# Mutating an antibody Fv against GDP-mannose pyrophosphatase

The target was GDP-mannose pyrophosphatase from Gammaproteobacteria, possibly a single domain of the protein. Its site combined a basic helical surface, strands bearing both nonpolar and charged side chains, and adjoining loops.

Target sequence: MEIVRHPGGAGILAIDERDYVCLLRQYRYSVKDWIWEIPAGLIDRNEEPLNTAKRELREEAGLVAKEWKSLGFILPTPGFCNEKIFLYEARAIRFVGSNPEAEEQIEIHWLTLSEALDMAINNQIVDAKTIAILMRTNQVMT

Starting Fv: VH: EVQLQESGPSLVKPSQTLSLTCSVTGDSISIDLWSWIRKFPGNKLEYMGYIDLGGKTGYHPSLKSRISITRDTSKNQYYLQLNSVTTEDTATYYCASDFLDVWGAGTTVTVSS VL: DIVLTQSPATLSVTPGDSVSLSCRASQSVHLRLHWYQQKSHESPRLLIKYAKELASGIPSRFSGSGSGTDFTLSINSVETEDFGMYFCQQGDEPILTFGGGTKLEIK

All structures and outcomes here were computed, so they are predictions of binding and not measurements. H: and L: mark the antibody's heavy and light chains, each numbered sequentially, and target residues carry no prefix. The helical part of the site included N51, K54, R55 and R58, and the rest included V64 to E67, A92 to G97 and the acidic pair D16 and E17. Each variant was compared with the parent, the best design up to that point.

1. H:L53→M, in CDR-H2, came out ahead in the prediction. Leucine had rested against K54, R55 and R58, whereas methionine kept only R58, and H:F99 lost its contact with A92. The flexible, unbranched side chain may fit more easily beside the arginine, but the contacts alone did not explain the gain. This variant became the parent.

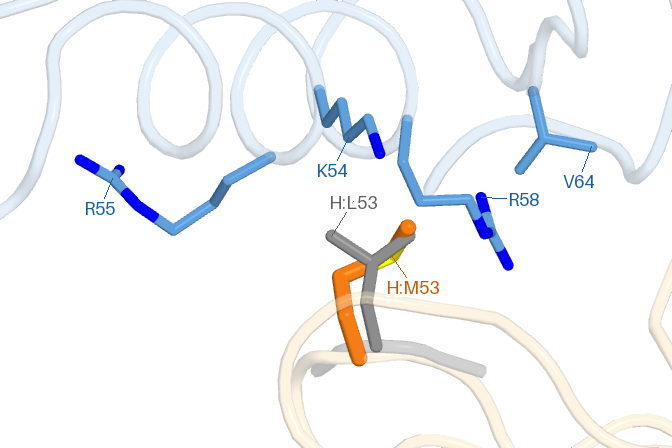
H:L53→M near target K54, R55, R58 and V64, with the old side chain in gray, the new one in orange and target residues in blue. In every panel, a dashed line is a polar contact in that particular model; the text counts only contacts that most of the models share.

2. L:R32→L, in CDR-L1, fell behind the parent in the prediction. Arginine had formed salt bridges with D16 and E17 and lain against E17, although it also sat near the like charge of R18. Leucine only grazed E17. A nonpolar side chain probably suited this acidic patch poorly, though the variant could not separate that effect from the loss of charge.

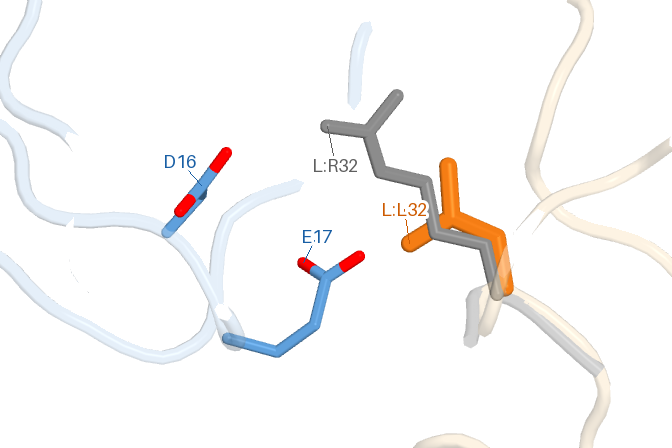
L:R32→L beside target D16 and E17.

3. With H:L33→R, in CDR-H1, the design came out far behind. In the parent, leucine had nestled against V64 and V96. The variant could not be placed on the target with confidence, so its contacts were unknown. A long, charged side chain would plausibly be a poor match for these valines.

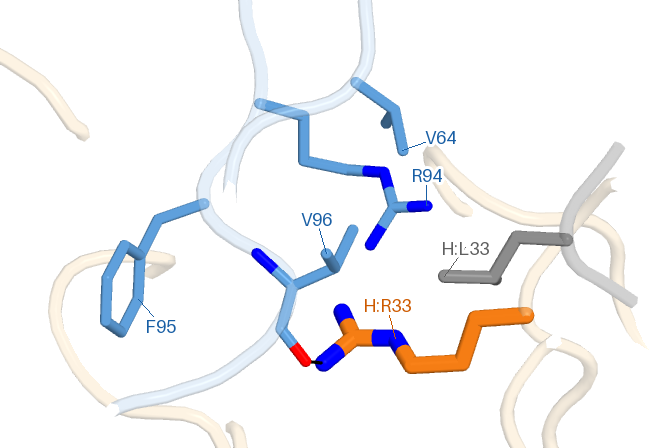
H:L33→R with target V64, R94, F95 and V96.

4. The prediction put L:P94→L, in CDR-L3, far behind the parent. Proline had lain against F95 and V96 while its backbone hydrogen-bonded to R94. No reliable arrangement of the complex emerged with leucine. Since both residues are nonpolar, the loss may reflect proline's compact ring and the backbone shape it imposes on the loop.

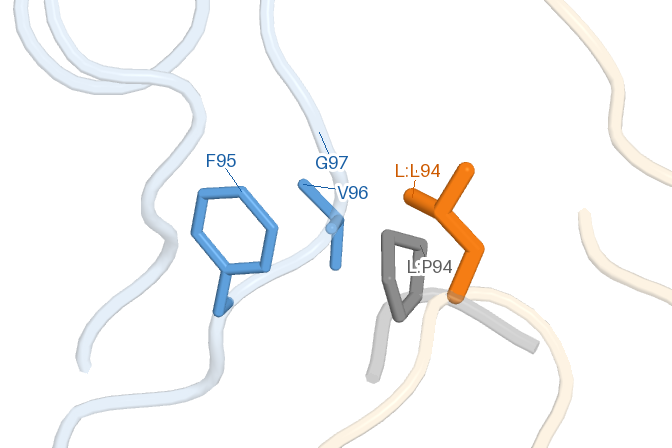
L:P94→L next to target F95, V96 and G97.

5. L:Y50→N, in CDR-L2, came out behind. Tyrosine had pressed against E17 and A92 and hydrogen-bonded to the backbone of I93, while asparagine held no lasting contact with the target. Asparagine can form hydrogen bonds too, but it was probably too short to reach, and it lacked the ring's broad surface.

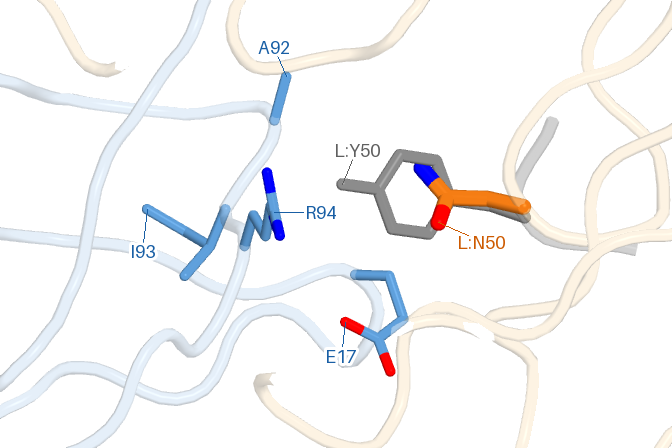
L:Y50→N among target E17, A92, I93 and R94.

6. H:L33→V finished far behind in the prediction. Where leucine had met V64 and V96, valine merely brushed R58 and V64. The salt bridge from H:D32 to K54 also disappeared, and new contacts of H:F99 with A92 and L:P94 with G97 did not compensate. Together with the arginine variant, this suggested that the position needed both nonpolar character and leucine's reach.

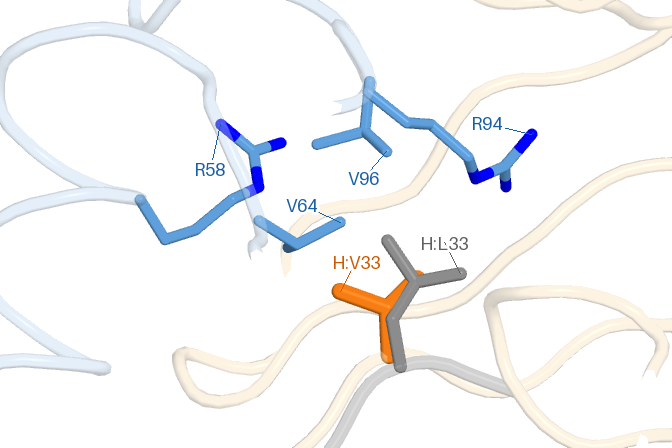
H:L33→V with target R58, V64, R94 and V96.

7. L:R32→N came out about level with the parent, which was kept. Asparagine gave up the salt bridges to D16 and E17 and scarcely reached E17, and H:D98 lost its backbone hydrogen bond to R94. The positive charge therefore seemed dispensable, perhaps because repulsion from R18 had offset part of its benefit. Set beside the leucine variant, this pointed to polarity as the more useful property here.

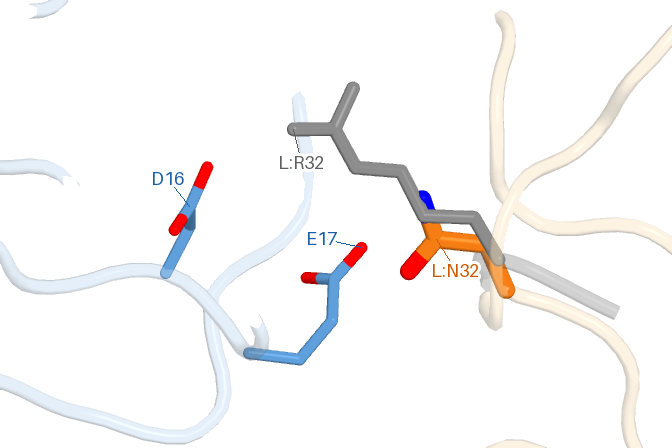
L:R32→N beside target D16 and E17.

8. H:D52→W, in CDR-H2, left the design behind the parent in the prediction. Aspartate had both touched R58 and paired with its charge, while tryptophan kept the contact without the salt bridge. H:M53 shifted from R58 to R55, H:I31 gained contact with K54, and H:F99 with A92. The added packing apparently could not replace the charge pair.

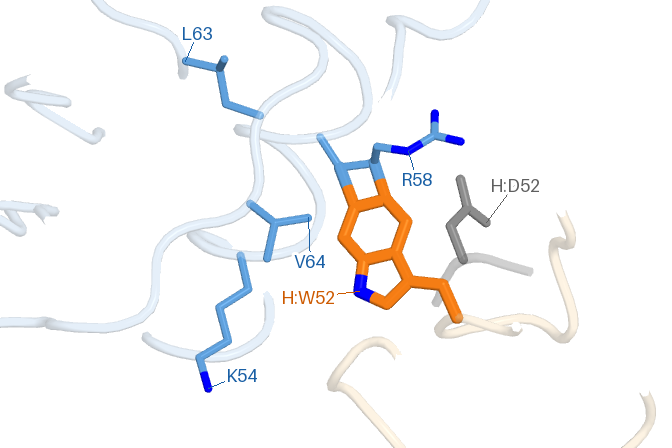
H:D52→W near target K54, R58, L63 and V64.

9. L:D92→Y, in CDR-L3, moved ahead in the prediction. Old and new residues alike made only glancing contact with F95. Elsewhere, L:R32 lost its salt bridge to D16 but also its unfavorable closeness to R18. Removing a negative charge may have altered the surroundings of the light-chain loops, but the contacts offered no clear explanation. This variant, carrying H:L53→M/L:D92→Y, became the parent.

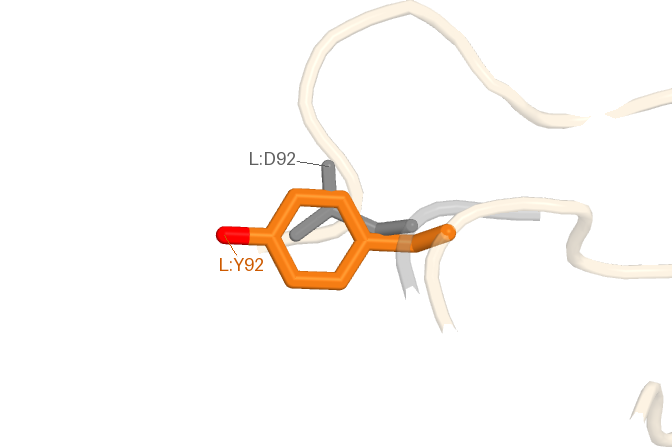
L:D92→Y, with no target residue near enough to be drawn.

10. For H:D98→V, in CDR-H3, the prediction was essentially unchanged. Valine preserved the backbone hydrogen bond to R94 and added packing against V64 and R94, while H:Y50 settled against V96 and L:P94 against G97. However, the salt bridge between H:D32 and K54 was lost. The gains and the loss may have cancelled, and the mutation was not carried forward.

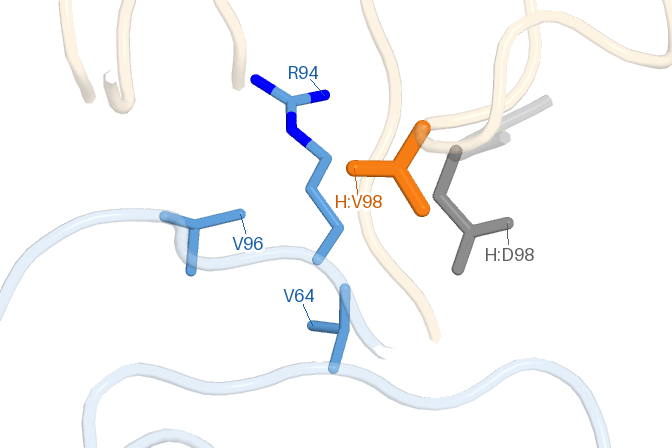
H:D98→V with target V64, R94 and V96.

11. H:D52→N dropped far behind the parent. Aspartate had formed a salt bridge with R58, and with asparagine the modelled complex was too uncertain to read. Because the two residues are nearly the same size, the lost charge was the likeliest cause. Tryptophan had also removed that charge, and its packing may have softened the cost.

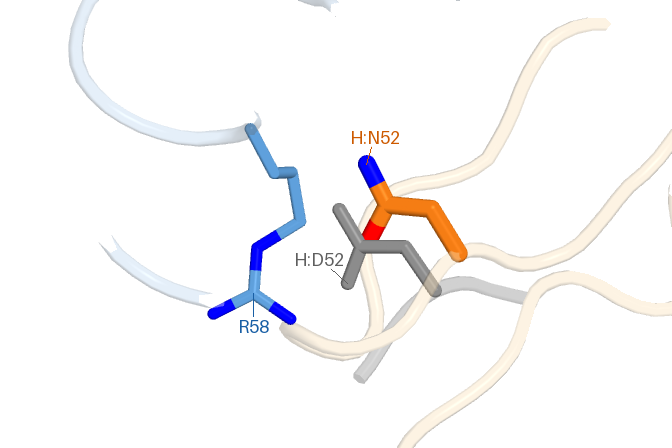
H:D52→N beside target R58.

12. H:D32→E, in CDR-H1, roughly tied with the parent in the prediction and was not adopted. Glutamate formed a salt bridge with K54, just as aspartate had. The flexible lysine could presumably accommodate a partner longer by one methylene group.

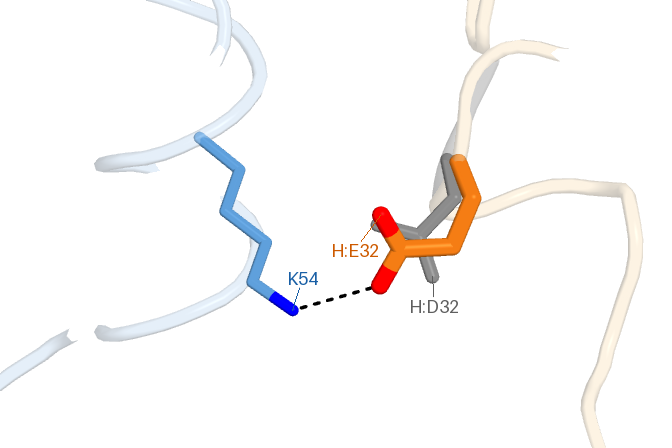
H:D32→E beside target K54.

13. H:D32→G came out behind. The salt bridge to K54 vanished, and glycine made no persistent contact in its place. Given the glutamate result, an acidic group seemed to matter more than its exact reach, although glycine may also have loosened the loop.

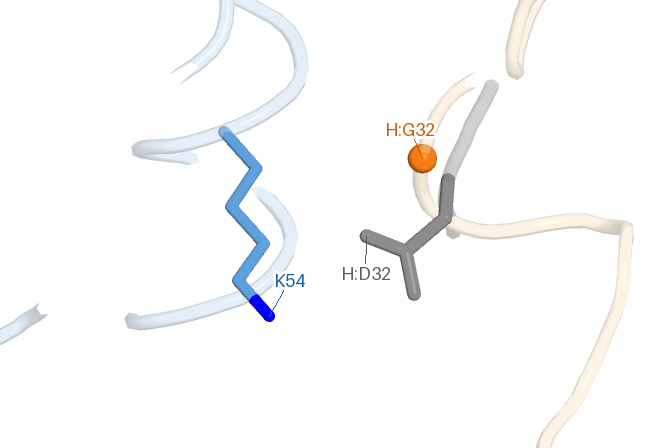
H:D32→G beside target K54.

14. The prediction placed L:E93→D, in CDR-L3, about even with the parent. Either acid only skimmed F95, and a new hydrogen bond from H:K56 to N99 brought no evident advantage. A conservative change at the rim of the interface appeared to matter little, and the parent was retained.

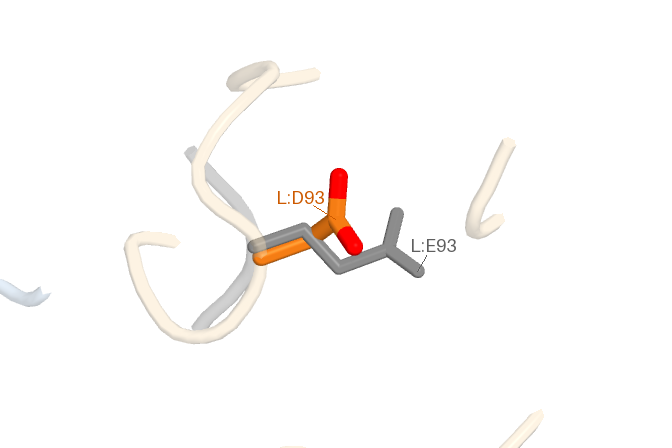
L:E93→D, with no target residue close enough to be shown.

The best design overall was variant 9, H:L53→M/L:D92→Y. It came out far ahead of the starting Fv in the prediction, and its interface was modelled with moderate confidence.

Final Fv: VH: EVQLQESGPSLVKPSQTLSLTCSVTGDSISIDLWSWIRKFPGNKLEYMGYIDMGGKTGYHPSLKSRISITRDTSKNQYYLQLNSVTTEDTATYYCASDFLDVWGAGTTVTVSS VL: DIVLTQSPATLSVTPGDSVSLSCRASQSVHLRLHWYQQKSHESPRLLIKYAKELASGIPSRFSGSGSGTDFTLSINSVETEDFGMYFCQQGYEPILTFGGGTKLEIK

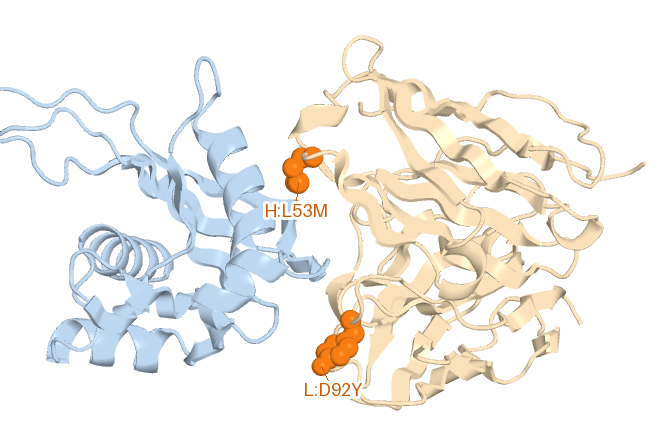
The whole final complex, with the target in pale blue, the Fv in pale orange and the side chains from H:L53→M/L:D92→Y as orange spheres.

On the target's basic helix, the predictions favored acidic partners: aspartate at H:52 for R58, and either aspartate or glutamate at H:32 for K54. Across the strands and loops, they favored particular shapes: leucine at H:33 against V96, proline at L:94 against F95 and V96, and tyrosine at L:50 reaching the backbone of I93. The final model also had H:F99 lying across V64, A65, K66 and R94, with H:D101 paired to K66 and L:K49 to E67, but these positions were never varied.

Methionine at H:53 and tyrosine at L:92 each improved predicted binding, for reasons the contacts left unclear. Asparagine at L:32, valine at H:98 and aspartate at L:93 were tolerated without gain. The predictions argued against removing the acids facing the helix, shortening or charging H:L33, putting leucine at L:32 or L:94, and trading the ring of L:Y50 for a short polar side chain. Even mutations that looked conservative, H:L33→V and H:D52→N, carried large predicted costs.